The target was a bacterial HicA family toxin of a type II toxin-antitoxin system: MPRVTADMIIRALKKAGFVKVDQSGSHQKWYNYETEKQTIVPYHRGEIIRPKTFRRILEGAGLSVEDFDRFRGKKK

The starting binder was an antibody Fv, its heavy (HC) and light (LC) chains each numbered sequentially: VH: QVQLVQSGAEVKKPGASVKVSCKASGYTFTDYSIHWVRQAPGQGLEWMGYISLPLGEIKYNEKFKGKATMTSDTSASTAYMELSSLRSDDTAVYYCARFEYPVISLLYWGQGTTVTVSS VL: DIVMTQSPSTLSASVGDRVTITCKASQSIKTYQAWYQQKPGKAPKLLISDKGSLISGVPSRFSGSGSGTEFTLTISSLQPDDFATYFCQQYYTGSFTFGQGTKLEIK

The predicted pose of the binder on its target:
Amino acid sequence: MPRVTADMIIRALKKAGFVKVDQSGSHQKWYNYETEKQTIVPYHRGEIIRPKTFRRILEGAGLSVEDFDRFRGKKK
Amino acid sequence: QVQLVQSGAEVKKPGASVKVSCKASGYTFTDYSIHWVRQAPGQGLEWMGYISLPLGEIKYNEKFKGKATMTSDTSASTAYMELSSLRSDDTAVYYCARFEYPVISLLYWGQGTTVTVSS
Amino acid sequence: DIVMTQSPSTLSASVGDRVTITCKASQSIKTYQAWYQQKPGKAPKLLISDKGSLISGVPSRFSGSGSGTEFTLTISSLQPDDFATYFCQQYYTGSFTFGQGTKLEIK
């Protein structure tokens, strides 16, 4: 698993059409109005997201790891 | 400059099919969804569905399931909508539009494609 | 599905008039609503987006307000170029329903 921060996840969510719709403490709720998917991102600047949390975020967003890699700027 | 240019008008007989194209330019095609909207003569706007290029997902308005098929060709930056088993009440102008985010709306529209179904 | 109902269906007014068009949602859509203008033979043009935000290049005489179930489009001083049909749209749910339209005719 690559080292993944909340900012990397947010970049991918934005490219996938998600917008931030709420926040409670460090927890940000992201929503896609087309797919009606939602996911929660725990935001702490620079902190590495644990692998289980990363998978849960992507699953809630309906994104694969391949989607994530594509959206964060990995080539091809 | 974002542009959506649609294919030309079509005249079809009942029972035929038609495929409308929507060619995008001025942006990265795979970054945004394309929505389809129809307008029958003298009527309002009716949302038909979308194809999400970022996600590769398609959603149809239930009214148009089985009637419309949405596809894309990313190498040509073009979205398509095919209408099958055409009936006279499919006569309408069909628009493609780019779905905007984070400002949620349809900002960039194609010029429309008139499909006329008559015997 | 969320039904968007516009009133009036047709509105006749004179240049310089203040006009108001209303859109009512069948349930709360919070602020997730847009207004479009359409002239004959043309594609719809987005005027007002989320929270009444005016789209760049749209004249300031256009304004949008409302939340929940009732939304208004106001033209503060009607111009000849404003003769058109106006549509509201909700985007709170993924069905993206339009209102039936309001035709603005110049008296």

Structures and outcomes alike were computed rather than measured, with each mutation's effect inferred from a predicted complex.

The first trial paired HC S33F with LC Y91L. The serine, in CDR-H1, hydrogen-bonded to E34 in a target loop, while the tyrosine, in CDR-L3, grazed target Y33. The double mutant was predicted to perform far worse than its parent, the starting design. Neither new residue could be placed reliably. Losing the bond to E34 may have hurt, but the two mutations were never separated.

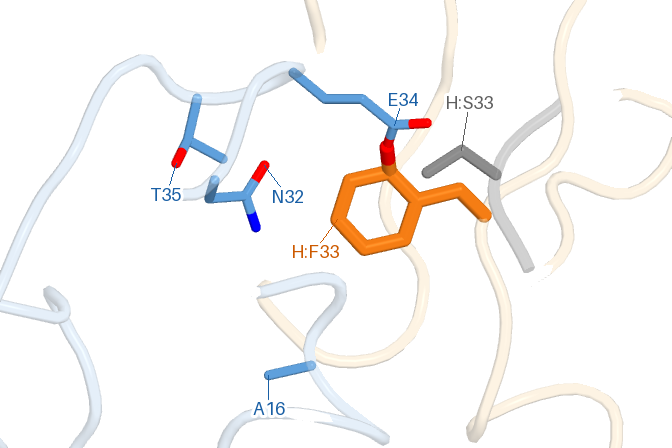
HC S33F with target A16, N32, E34 and T35, the old side chain in gray, the new in orange and the target's residues in blue. Throughout, dashed lines are the polar contacts of just the one model drawn; some don't hold up in repeat predictions, and the text doesn't count them.

Next came HC G56R, at a CDR-H2 glycine with no consistent target contact. Predicted affinity stood above the parent's, and this variant became the new parent. The arginine lay against target R70 despite their shared positive charge, and HC L55 gained contact with target A16. The added packing perhaps outweighed the repulsion.

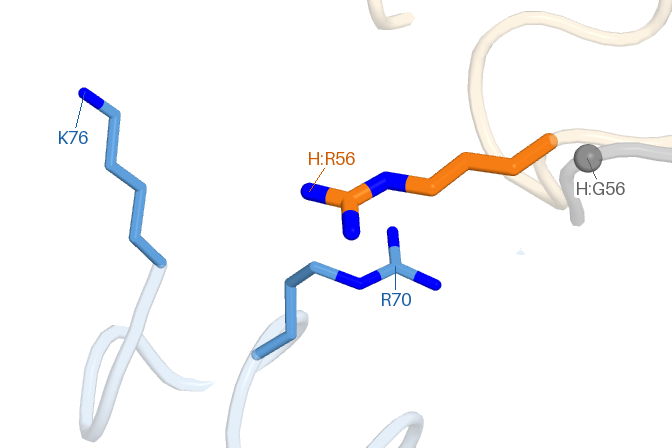
HC G56R with target R70 and K76.

LC F96D replaced a CDR-L3 ring that rested against target E34. Compared with the parent, it was predicted to reduce affinity sharply. The aspartate's position was uncertain, but trading a hydrophobic ring for a negative charge beside a glutamate was plausibly costly.

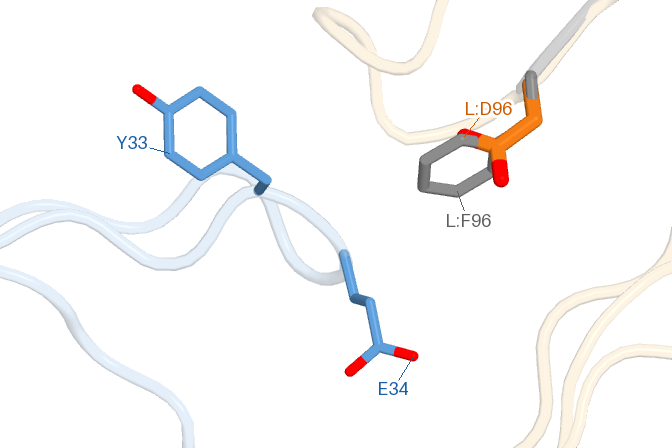
LC F96D laid onto the parent's pose, with target Y33 and E34.

In CDR-H2, HC P54 leaned on target F71 and made a backbone hydrogen bond to target R70, both helix residues. With HC P54L, modelled binding worsened greatly. No dependable pose emerged; proline's rigid ring may have shaped the loop for both contacts.

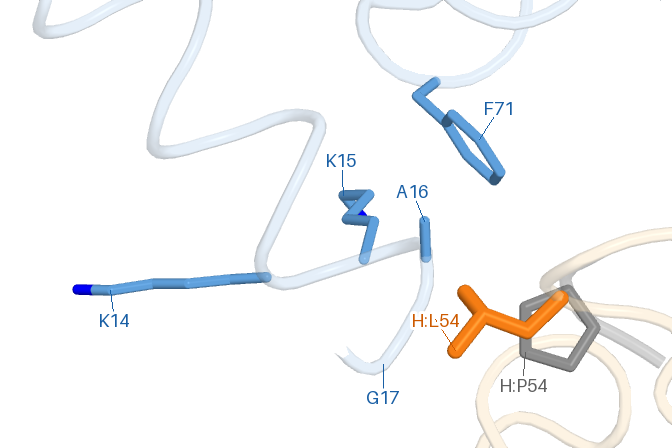
HC P54L laid onto the parent's pose, with target K15, A16, G17 and F71.

HC F99I altered a CDR-H3 residue that packed against target E34. The prediction was that it strongly disfavored complex formation. The isoleucine could not be located with confidence. Hydrophobicity alone seemed insufficient here, perhaps because a branched side chain lacks the ring's broad, flat face.

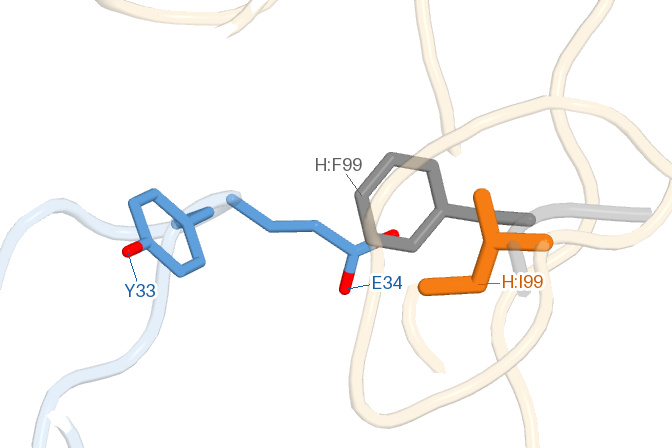
HC F99I with target Y33 and E34.

The sixth trial combined HC Y50R and HC K59N in CDR-H2. The tyrosine lay against target E34 and hydrogen-bonded to its backbone, while the lysine only brushed target E34 and E36 in this parent. The computed interaction lost a great deal of strength. Both replacements were poorly defined. The tyrosine had more contact to lose, though either mutation could have been responsible.

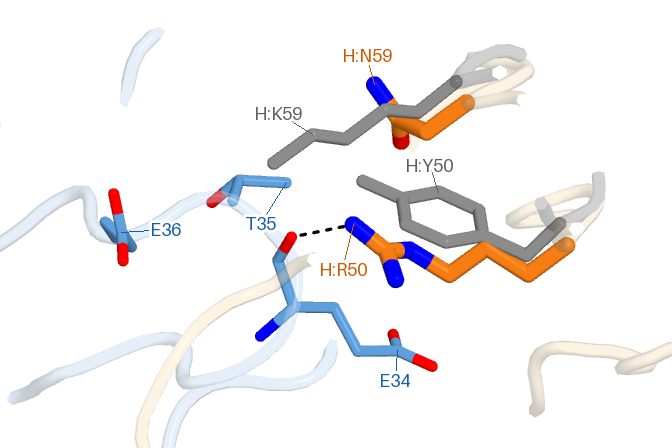
HC Y50R and HC K59N with target E34, T35 and E36.

HC I104P changed a CDR-H3 isoleucine that sat against target Y33. This form was predicted to perform better than the parent and was carried forward. Proline met the same tyrosine, so the contacts did not explain the gain. Its restricted backbone may have steadied the loop.

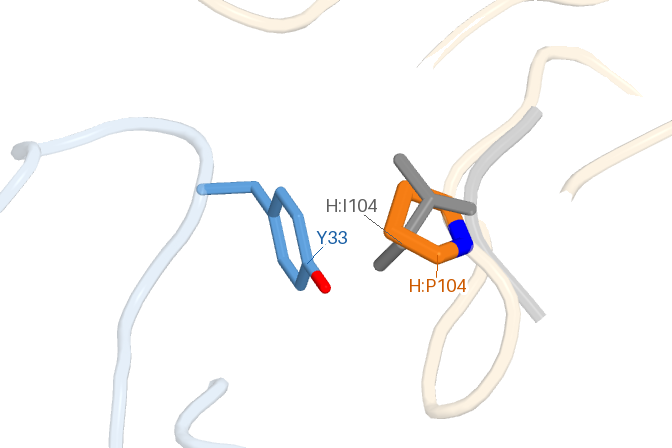
HC I104P with target Y33.

Nearby, HC Y101D replaced a tyrosine that covered target G17. Expected affinity fell far below the parent's. The aspartate only skimmed target G17 and V19. Glycine leaves its backbone open to a flat ring, and a short, charged side chain was probably a poor substitute.

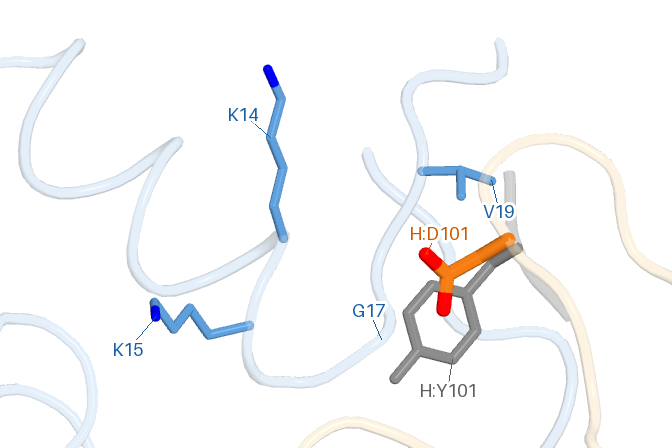
HC Y101D with target K14, K15, G17 and V19.

Back in CDR-H2, HC L55Y enlarged a leucine that touched target A16 and F71. It was predicted to cut affinity severely relative to the parent. The tyrosine had no trustworthy placement, and was possibly too bulky or polar for this nonpolar patch.

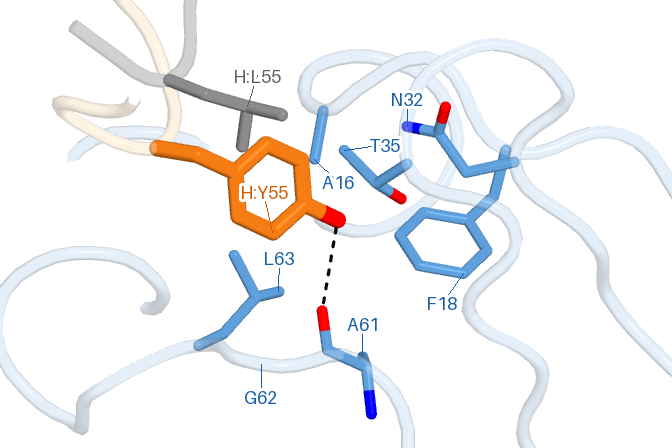
HC L55Y with target A16, F18, N32, T35 and L63.

HC R56G then removed the arginine that lay against target R70. Binding, as modelled, worsened, and the arginine stayed. The restored glycine made no stable contact, consistent with the longer side chain supplying useful packing.

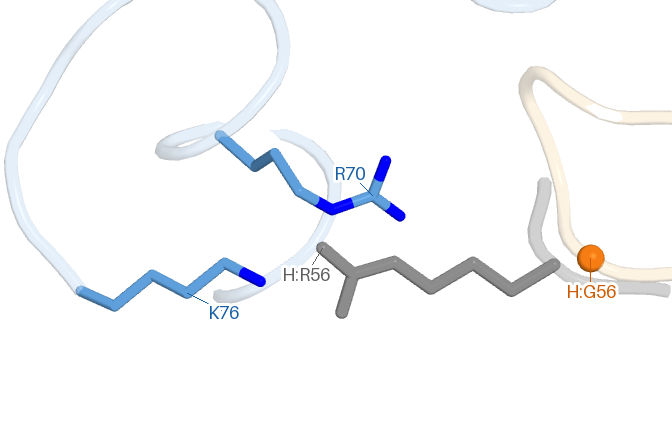
HC R56G with target R70 and K76.

LC G94A added a methyl group to a CDR-L3 residue whose backbone hydrogen-bonded to target E36. It was predicted to favor complex formation, and it joined the parent. Alanine kept that bond and also packed against target E34 and E36, although LC F96 lost its contact with E34. The methyl probably filled a small space beside the two glutamates.

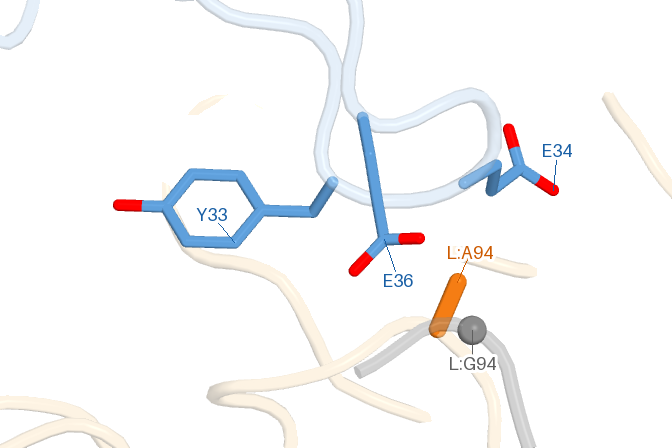
LC G94A with target Y33, E34 and E36.

LC Q33L concerned a CDR-L1 glutamine with no regular partner on the target. The modelled interaction kept about the parent's strength, and the mutation was not retained. Leucine found no partner either, which likely explained the indifference.

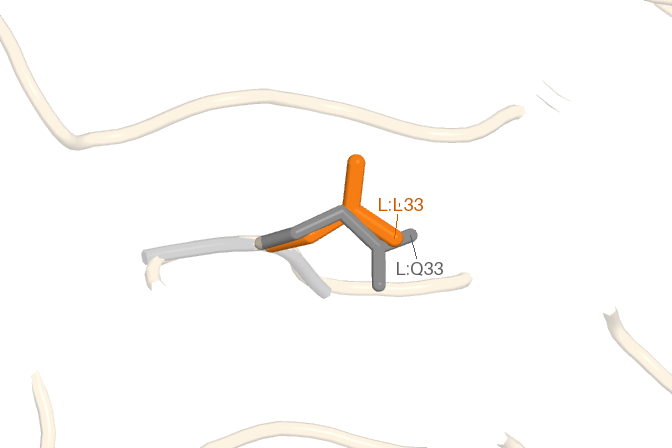
LC Q33L, with no target residue near enough to draw.

HC F99R put a positive charge where the phenylalanine pressed on target E34. In the prediction, this form performed far worse than the parent. Yet the arginine packed against E34 and formed a salt bridge with it, while HC Y101 gained contact with target K14 and a hydrogen bond to the backbone of target F18. Those contacts did not account for the loss. Burying a flexible, charged group in place of the ring may have cost more than the bridge repaid.

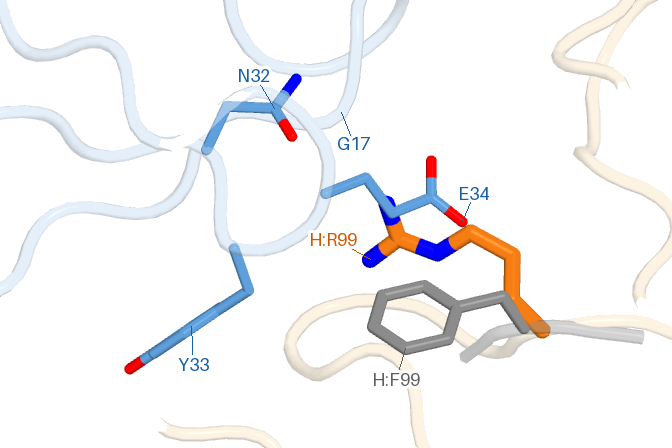
HC F99R with target G17, N32, Y33 and E34.

LC Y92F took the hydroxyl from a CDR-L3 tyrosine that scarcely reached target Y31 and E36. Computed affinity stood roughly level with that of the parent, which was kept. Phenylalanine made the same glancing contacts, suggesting that the hydroxyl contributed little.

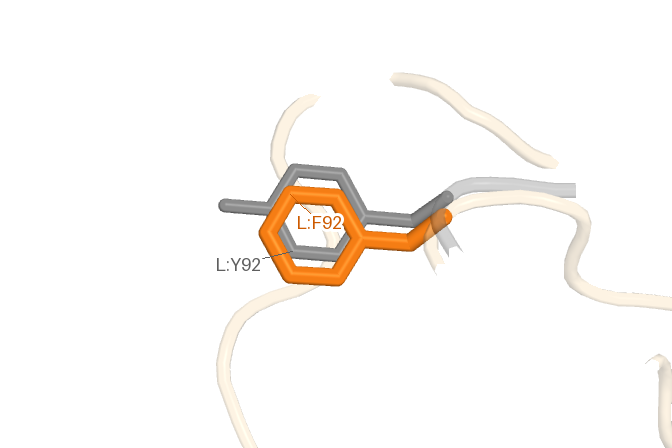
LC Y92F, with no target residue within drawing range.

HC R56G was tried again, now on the parent carrying LC A94, where the arginine still met target R70. It was predicted to reduce affinity steeply. Glycine again had no lasting contact. Lost packing was a plausible cause, though the contacts did not show why the penalty had grown.

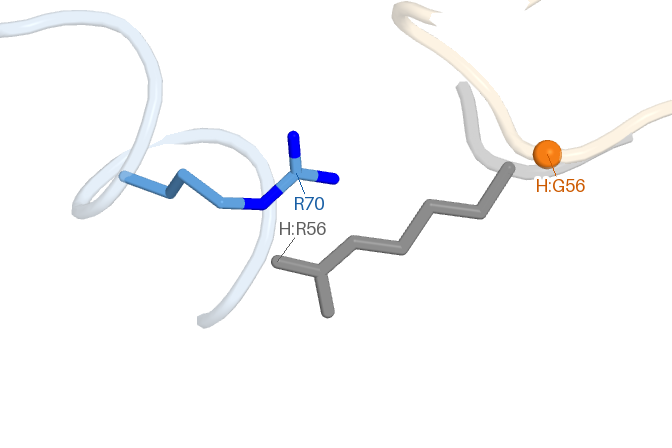
HC R56G with target R70.

The next trial coupled HC R56G with HC P102Y. The arginine rested on target R70, and the CDR-H3 proline on V19 in a target strand. Predicted binding improved, and both mutations were carried forward. The glycine made no consistent contact and the tyrosine only grazed V19, but HC F99 now also reached target Y33. Because R56G alone had hurt this same parent, the gain pointed to P102Y, which perhaps let CDR-H3 settle differently against the target.

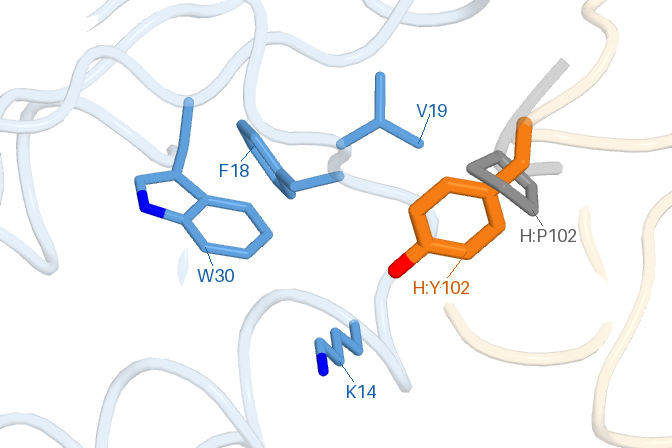
HC P102Y with target K14, F18, V19 and W30.

HC F99K replaced the ring that now touched both target Y33 and E34. It was computed to disfavor complex formation heavily. The lysine's placement was unreliable; an opposite charge to E34 apparently could not make up for the lost aromatic surface.

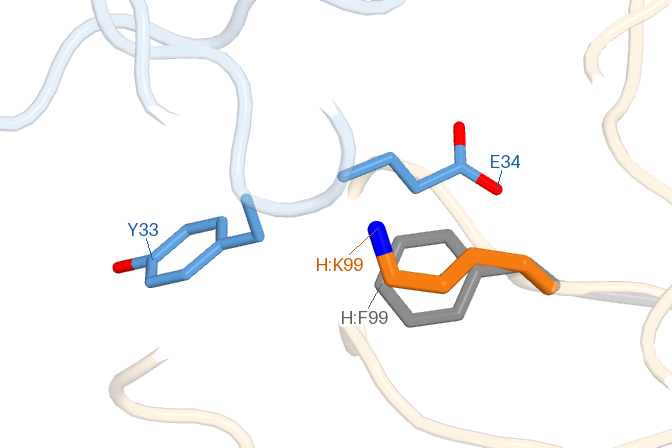
HC F99K laid onto the parent's pose, with target Y33 and E34.

HC F99R was then retested on this parent, exchanging the same ring against target Y33 and E34. The predicted interaction was much weaker than the parent's, and this time the arginine had no well-defined position. Together with isoleucine and lysine, it suggested that phenylalanine's shape mattered more than either hydrophobicity alone or charge pairing.

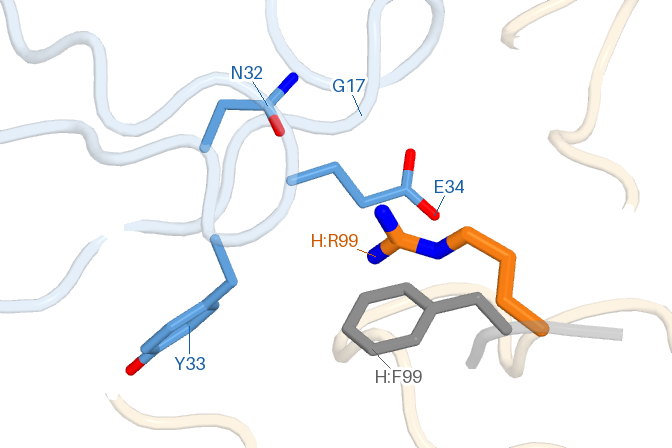
HC F99R with target G17, N32, Y33 and E34.

The best design overall carried HC P102Y, HC I104P and LC G94A, with HC position 56 back at glycine. Its interface was confidently modelled, and it was predicted to bind far better than the start: VH: QVQLVQSGAEVKKPGASVKVSCKASGYTFTDYSIHWVRQAPGQGLEWMGYISLPLGEIKYNEKFKGKATMTSDTSASTAYMELSSLRSDDTAVYYCARFEYYVPSLLYWGQGTTVTVSS VL: DIVMTQSPSTLSASVGDRVTITCKASQSIKTYQAWYQQKPGKAPKLLISDKGSLISGVPSRFSGSGSGTEFTLTISSLQPDDFATYFCQQYYTASFTFGQGTKLEIK

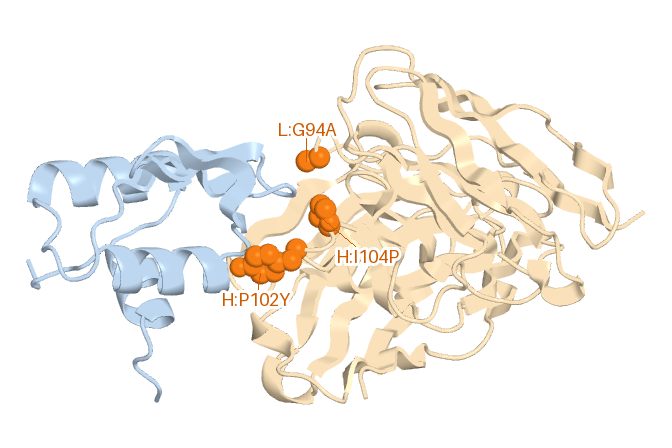
The whole final complex, with the target in pale blue, the binder in pale orange and side chains that differ from the start as orange spheres.

So what did this target want from a binder? Above all, the predictions favored a close fit around the target loop bearing Y33, E34 and E36. E34 took hydrogen bonds from HC S33, H35 and Y50 and lay against the aromatic ring of HC F99. Y33 was met by HC F99, a proline at HC 104 and the tyrosines at LC 32 and 91. A small alanine at LC 94 added packing while keeping its backbone bond to E36.

Beside that loop, the predictions favored HC P54 and L55 against the nonpolar patch of target A16 and F71, a tyrosine at HC 101 over target G17, and another at HC 102. Arginine at HC 56 helped while HC 102 was proline, but was never tested with the tyrosine.

They disfavored replacing HC F99, even with a charge complementary to E34, putting aspartate in place of the rings at HC 101 or LC 96, and enlarging HC 54 or 55. Both double mutations that removed a hydrogen-bond partner of E34 also fared badly, whereas the substitutions at LC 33 and 92 made little predicted difference.